Student: Which surface of the target does this binder cover? The target is a VOC domain-containing protein from Gammaproteobacteria, and the binder is an 88-residue minibinder.

Target sequence: MIINHISIGTKDVVAAVAFYDAVFETLSIKRSHYIDGIAAAYGDSFEFWIGCPCENSPTNGNGSHVAFNASNTEAVDNFYKVAIENGATCSGKPNLRPEYGEGYYAAYVLDLDGNKIEAVFNQF

Starting binder: SESAAQVERRARRLFRQAGSLFSYIDGQGLLGRKTLQAKREKVEELREVVRALRRKSSNERFKRRKERDLRQFERMYREYEREYRRSQ

Predicted structure:
């Protein structure tokens, strides 16, 4: 795996943690560390961080996003549903994306800070 | 009771977590009581797993490497703690 860890920013760590706890449960991703009010890590080796940047307001980086693996299409559907229920903005409803290959099933949302995230199941 | 293989897997996981944690805290420029405590607690976990490796693992090269890695994290923690105290 070529990525050791990823960090994204939030203006409100408490709200972001509540959002990601709920959303990542649909993908069987657990919060593995929490520095109260500062940052949270997800994944067994702290692969994904969310926190407030110390120097500047967070930005979402136009043209960037993070895609998380889902175990099946139901997990992708639940990712989207739970994200919207928890205040995310739709950026692409769950659907097959044949332009990305046979069996590519994905959904896209913007989190509470406008960071684009995707859940994807690749059958093949 | 953990087997030798289980202790070695736990050590690899804990040292990866420590690398990620220290890199995140330092990379974000965070310097505070809660981040100091997070680093301290992680170092304590590394100390415990190294003691467990000494008891259970026969992999001498791995144990020596983790002992060196632990000393490096301890040094980084002490430098961070000094910086924190200066900022108070």

Tutor: It covers several strands and their neighboring loops. There the target presents aromatic Phe46 and Trp49, aliphatic Ile35 and Ile38, and acidic Asp36 and Asp44 to the binder's first two helices. All structures and effects here are computed rather than measured, with each outcome drawn from comparing the scores of predicted interfaces.

Student: What happens with Gln17Leu and Ser20Ala in helix 1?

Tutor: Gln17 hydrogen-bonds to the backbone of target Asp44 and rests against Ser45 and Phe46, while Ser20 bonds to the target's Phe46 backbone and Trp49. The candidate is predicted to weaken binding greatly. No reliable bound arrangement emerges, perhaps because neither new side chain can form those hydrogen bonds.

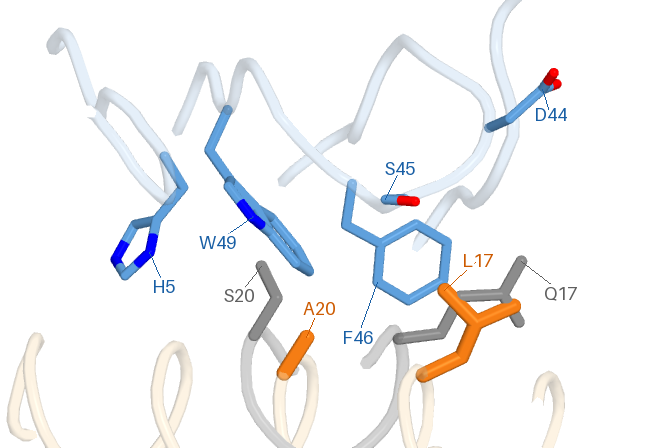
Gln17Leu and Ser20Ala near target Asp44, Phe46 and Trp49, with old side chains gray, new ones orange and target residues blue. Here and below, any dashes link polar atoms that lie close in one sampled model; only those that persist from model to model count as bonds in the text.

Student: What about Arg13Lys, Leu21Tyr and Thr35Trp?

Tutor: Arg13 lies against target Asp44, Leu21 against target Phe46 and Trp49, and Thr35, in helix 2, against target Ile35 and Ile38. This candidate is far inferior by the score. Its placement is uncertain, so crowding by the added rings is only a guess.

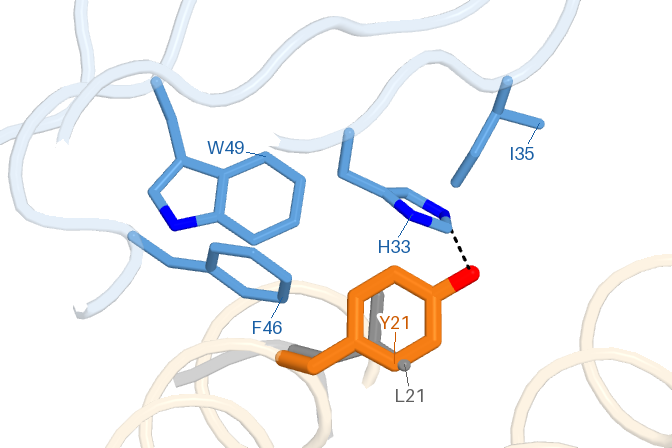
Leu21Tyr beside target His33, Ile35, Phe46 and Trp49.

Student: And Ser20Ala with Ser23Met and Ala38Glu?

Tutor: Ser20 makes the bonds just described, Ser23 grazes target His5, and Ala38 sits on target Ile35. Binding is predicted to weaken. Glu38 gains a hydrogen bond to target His33, but Ala20 merely leans on target Phe46, and binder residues 17, 21 and 24 lose contacts. Losing the serine hydroxyl may outweigh the gain.

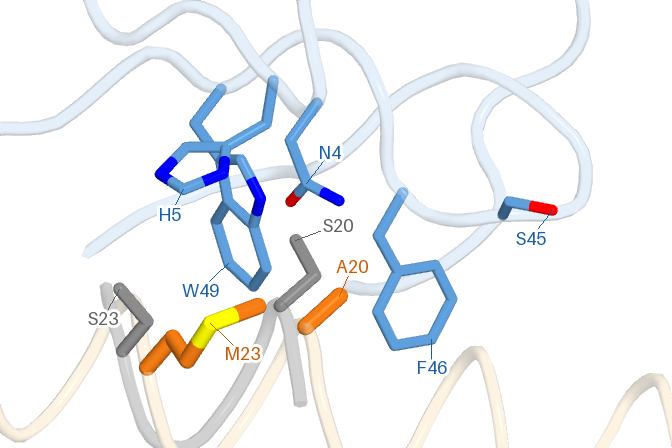
Ser20Ala and Ser23Met with target Asn4, His5, Phe46 and Trp49.

Student: How do Arg13Met and Lys34His fare?

Tutor: Arg13 touches target Asp44. Lys34, in helix 2, forms a salt bridge and a backbone hydrogen bond with target Asp36 and lies along target Ile38. The pair is inferior by the score. Both replacements only skim the target, suggesting that these acidic loops suit long, positive side chains.

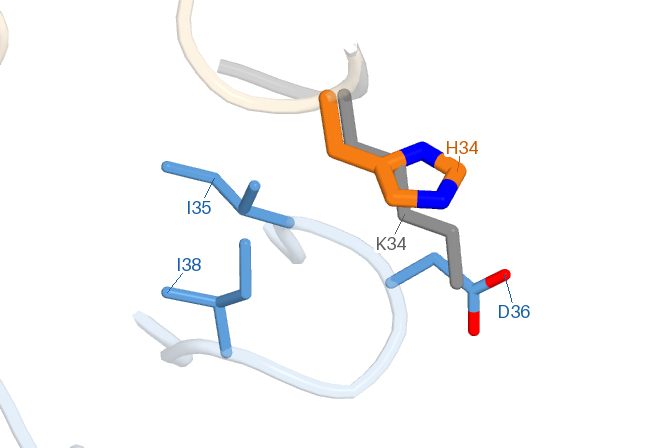
Lys34His near target Ile35, Asp36 and Ile38.

Student: What do Lys34Leu and Ala38Val do?

Tutor: They replace the partner of target Asp36 and the small residue on target Ile35, and are predicted to weaken binding. Both new residues scarcely reach the target, and binder Thr35 loses both isoleucine contacts. Added hydrophobicity apparently cannot keep helix 2 seated.

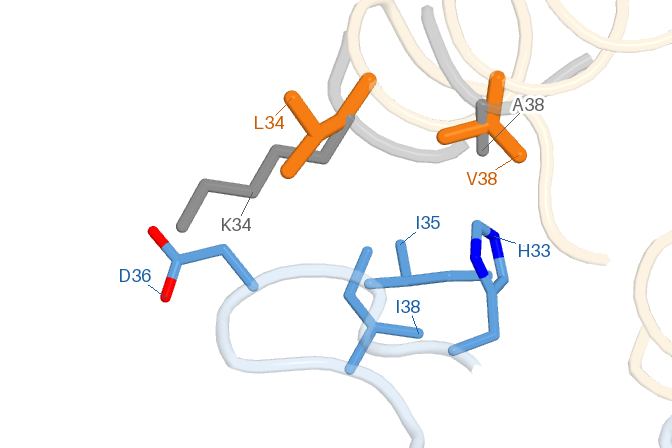
Lys34Leu and Ala38Val with target His33, Ile35, Asp36 and Ile38.

Student: Suppose the substitutions are Gln17Lys and Ser20Val?

Tutor: Both original residues hydrogen-bond to the target's backbone. The result is inferior by the score. Lys17 touches target Phe46, and Val20 meets target His5, Phe46 and Trp49, but the hydrogen bonds vanish, as do contacts from binder Arg13, Thr35 and Lys42. Simple contact seems a poor replacement for directional bonds.

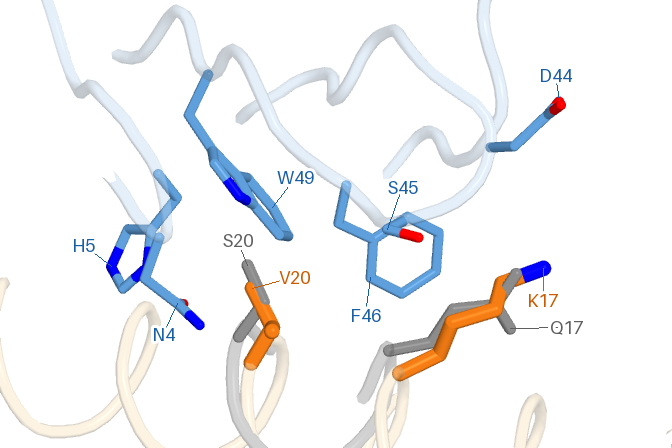
Ser20Val and Gln17Lys near target His5, Asp44, Phe46 and Trp49.

Student: And Arg13Ser with Leu21Ile?

Tutor: Arg13 meets target Asp44, and Leu21 spans target Phe46 and Trp49. This candidate is predicted to weaken binding. Ser13 makes no lasting contact, Ile21 trades target Trp49 for His33, and binder Arg16 and Gln17 lose hydrogen bonds. Either the shortening at 13 or the altered branching at 21 could unsettle helix 1.

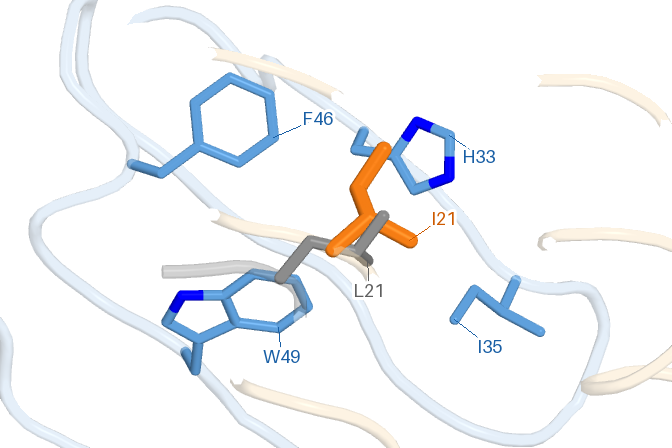
Leu21Ile among target His33, Ile35, Phe46 and Trp49.

Student: What about Leu21Met and Leu30Met?

Tutor: Leu21 covers that same aromatic pair, and Leu30, in the loop after helix 1, rests on target Ile38. The candidate is predicted to strengthen binding and replaces the starting design as the current lead. Met21 keeps both aromatic contacts and adds target His33. Met30 stays on target Ile38, though binder Thr35 leaves it. Methionine's flexible reach at 21 plausibly helps, but neither substitution is isolated.

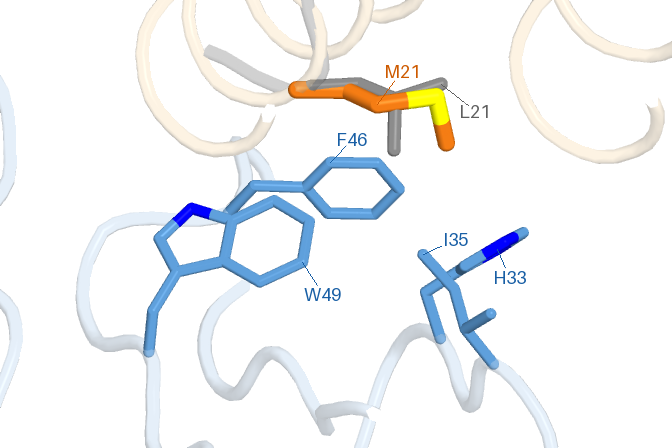
Leu21Met among target His33, Ile35, Phe46 and Trp49.

Student: With both methionines carried forward, what do Ser20Val and Met21Phe do?

Tutor: Ser20 bonds to target Phe46 and Trp49, while Met21 touches both plus target His33. This is far inferior to the current lead by the score. Phe21 adds target Ile35 and Val20 adds target His5, but the serine's bonds disappear. That loss or the rigid ring may be responsible, so touching more residues is no guarantee.

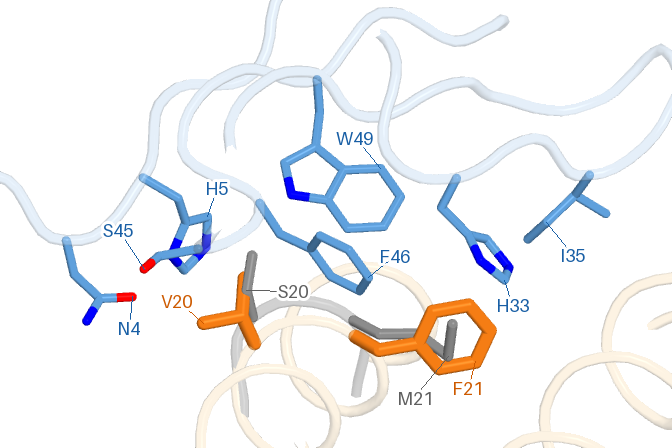
Ser20Val and Met21Phe with target His5, His33, Ile35, Phe46 and Trp49.

Student: How about Arg13Thr, Tyr24Arg and Lys42His?

Tutor: Tyr24 lies across the target's strands at Ser7, Ala39 and Trp49, while Arg13 and Lys42 touch target Asp44 and Phe46, respectively. Binding is predicted to weaken sharply. No dependable complex forms, and a charge on that largely nonpolar strand surface is one possible cause.

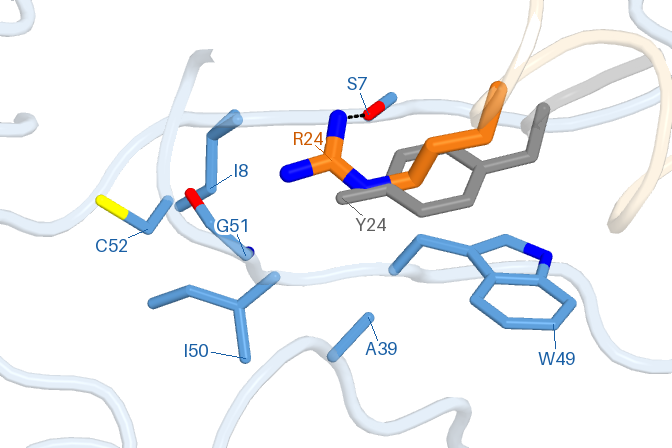
Tyr24Arg near target Ser7, Ala39 and Trp49.

Student: And Gln17Glu with Lys42Glu?

Tutor: Gln17 bonds to the backbone of target Asp44, and both residues flank target Phe46. The pair is far inferior by the score. Glu17 bonds to target His33 instead, which Glu42 only brushes. Binder Arg16 and Gln28 gain contacts, but Arg13 disengages and Ser20 loses its hydrogen bonds. Negative charge near an acidic loop may displace the helix.

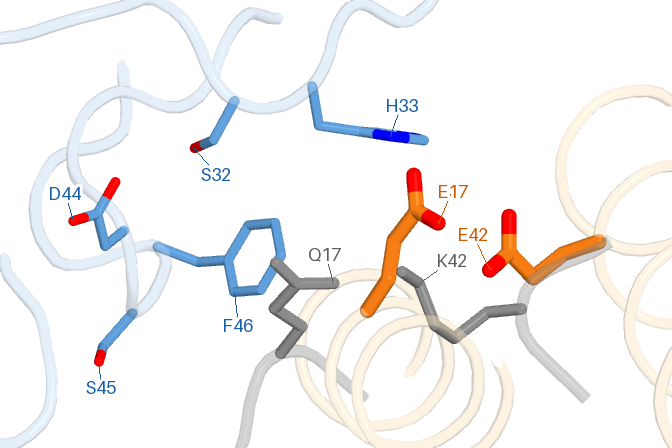
Gln17Glu and Lys42Glu with target His33, Asp44 and Phe46.

Student: What follows from Lys34Thr and Ala38Pro?

Tutor: Lys34 pairs with target Asp36, and Ala38 touches target Ile35. These substitutions are predicted to weaken binding. Pro38 keeps the isoleucine contact, but binder Thr35 loses it, and Thr34 makes no salt bridge. The missing charge could matter, as could proline distorting the helix.

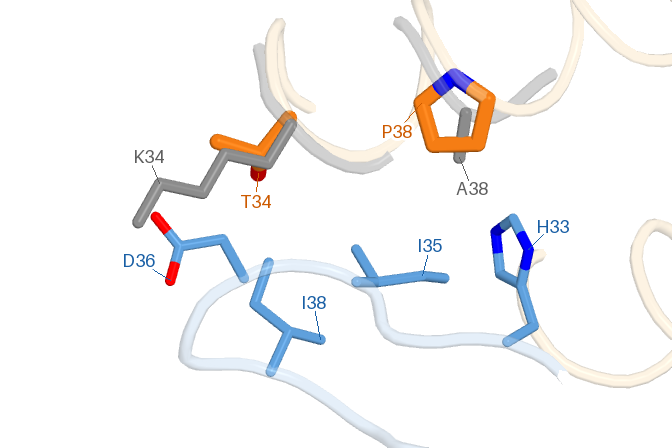
Lys34Thr and Ala38Pro near target Ile35, Asp36 and Ile38.

Student: What about Arg16Tyr, Gly29Leu and Ala38Gln?

Tutor: Arg16 rests on target Ser45, loop residue Gly29 grazes target Cys54, and Ala38 meets target Ile35. By the score, the candidate is far inferior. It has no trustworthy placement, so contacts cannot explain the result.

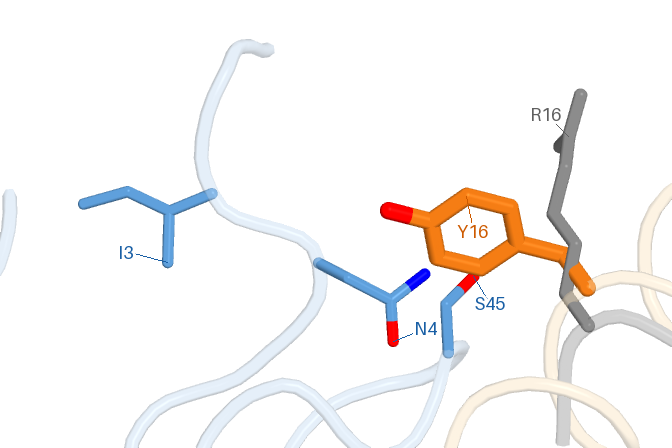
Arg16Tyr beside target Ile3, Asn4 and Ser45.

Student: And Tyr24Arg paired with Lys42Glu?

Tutor: Tyr24 covers target Ser7, Ala39 and Trp49, and Lys42 borders target Phe46. The pair is predicted to weaken binding greatly, again leaving the binder's position unresolved. Both candidates carrying Arg24 behave this way, which suggests the ring matters, although both also alter Lys42.

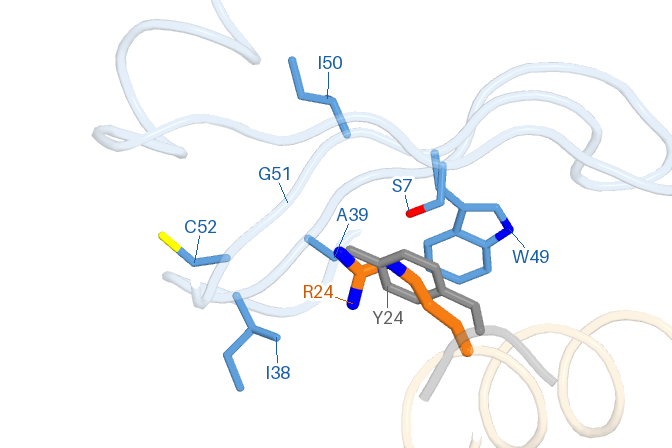
Tyr24Arg with target Ser7, Ile38, Ala39 and Trp49.

Student: How do Gln6Glu, Asp26Ala and Lys63Arg fare?

Tutor: Gln6 and Asp26 are in helix 1 and Lys63 in helix 3, all without stable target contact. The candidate is superior by the score and becomes the current lead. The new residues also stay off the target, while binder Gln28 regains a hydrogen bond to target Ser7 seen in the starting design. An indirect effect, such as alanine steadying the helix, is possible.

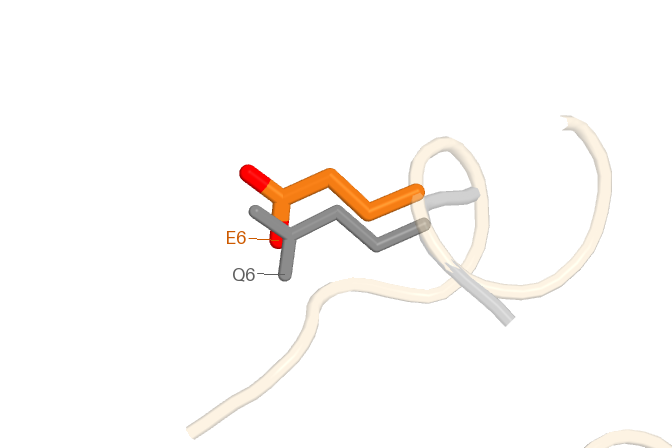
Gln6Glu, with no target residue near enough to draw.

Student: Building on that, what about Ser58Asp and Tyr84Phe?

Tutor: Neither Ser58, in a loop, nor Tyr84, in helix 3, engages the target. Predicted binding is essentially unchanged, so the current lead stays. The replacements make no steady contact either.

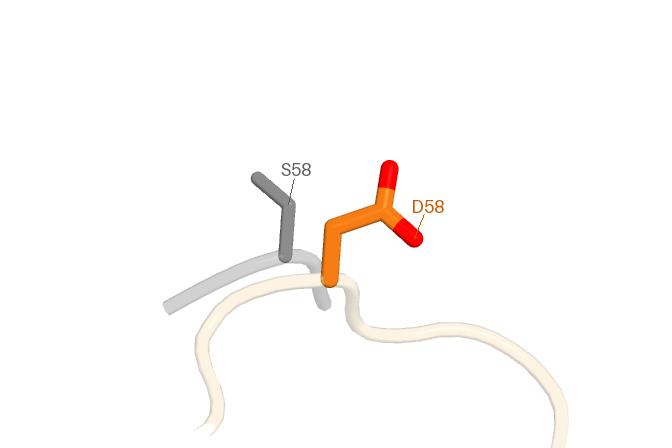
Ser58Asp, with no target residue close enough to show.

Student: And Ser58Asp with Met76Glu?

Tutor: Like Ser58, Met76 in helix 3 has no lasting target contact. This pair is predicted to strengthen binding, and both substitutions join the current lead. Neither new residue engages the target, so contacts offer no explanation. The previous candidate hints that Glu76 matters, though it may need Asp58.

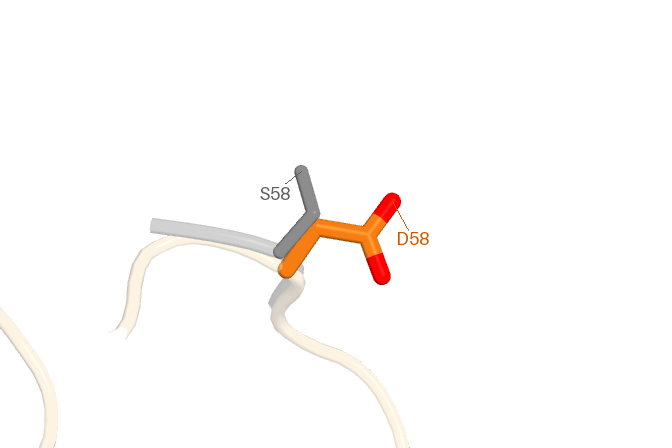
Ser58Asp, shown without any nearby target residue.

Student: What do Ser20Asn and Gln28Thr do?

Tutor: Ser20 still bonds to target Phe46 and Trp49, while Gln28 now only brushes target Ser7. The candidate is far inferior by the score. Asn20 touches target His5 and Phe46 and bonds to the target's Ser45 backbone instead. Thr28 grazes target Cys54, which binder Met30 now contacts. Polarity alone may not be enough at position 20 without serine's compact geometry.

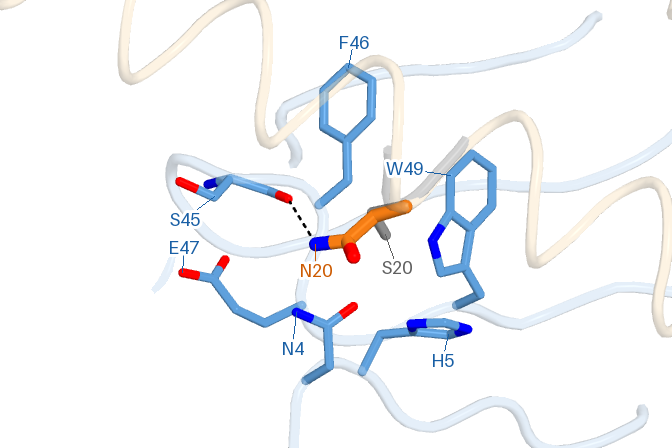
Ser20Asn near target His5, Ser45, Phe46 and Trp49.

Student: Which design comes out best overall?

Tutor: The one carrying Gln6Glu, Leu21Met, Asp26Ala, Leu30Met, Ser58Asp, Lys63Arg and Met76Glu. It is far superior to the start by the score, and its interface is confidently predicted.

Final binder: SESAAEVERRARRLFRQAGSMFSYIAGQGMLGRKTLQAKREKVEELREVVRALRRKSDNERFRRRKERDLRQFEREYREYEREYRRSQ

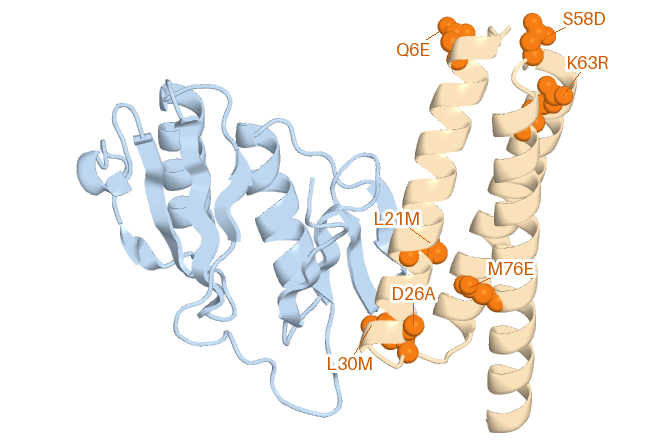
The whole final complex, with the target pale blue, the binder pale orange and side chains that differ from the start as orange spheres.

Student: So what does this target want from a binder?

Tutor: The predictions favor a helix that hydrogen-bonds to the target's backbone while covering its aromatic patch. Binder Gln17 offers an amide to target Asp44, and Ser20 a small hydroxyl to target Phe46 and Trp49. Flexible, nonpolar Met21 spans target His33, Phe46 and Trp49, and Tyr24 lays a ring across the strands.

Around that center, they favor long, positive side chains: Lys34 for target Asp36, Arg13 by target Asp44 and Lys42 against target Phe46. Binder Met30, Thr35 and small Ala38 cover the target's isoleucines.

They disfavor candidates that replace Ser20, remove the Lys34 salt bridge, put a ring at 21, or introduce arginine at 24 or acids at 17 and 42. Because substitutions come in groups, each preference is an inference. Overall, the predictions favor preserving the polar anchors, adjusting nonpolar contacts gently and exploring positions away from the interface.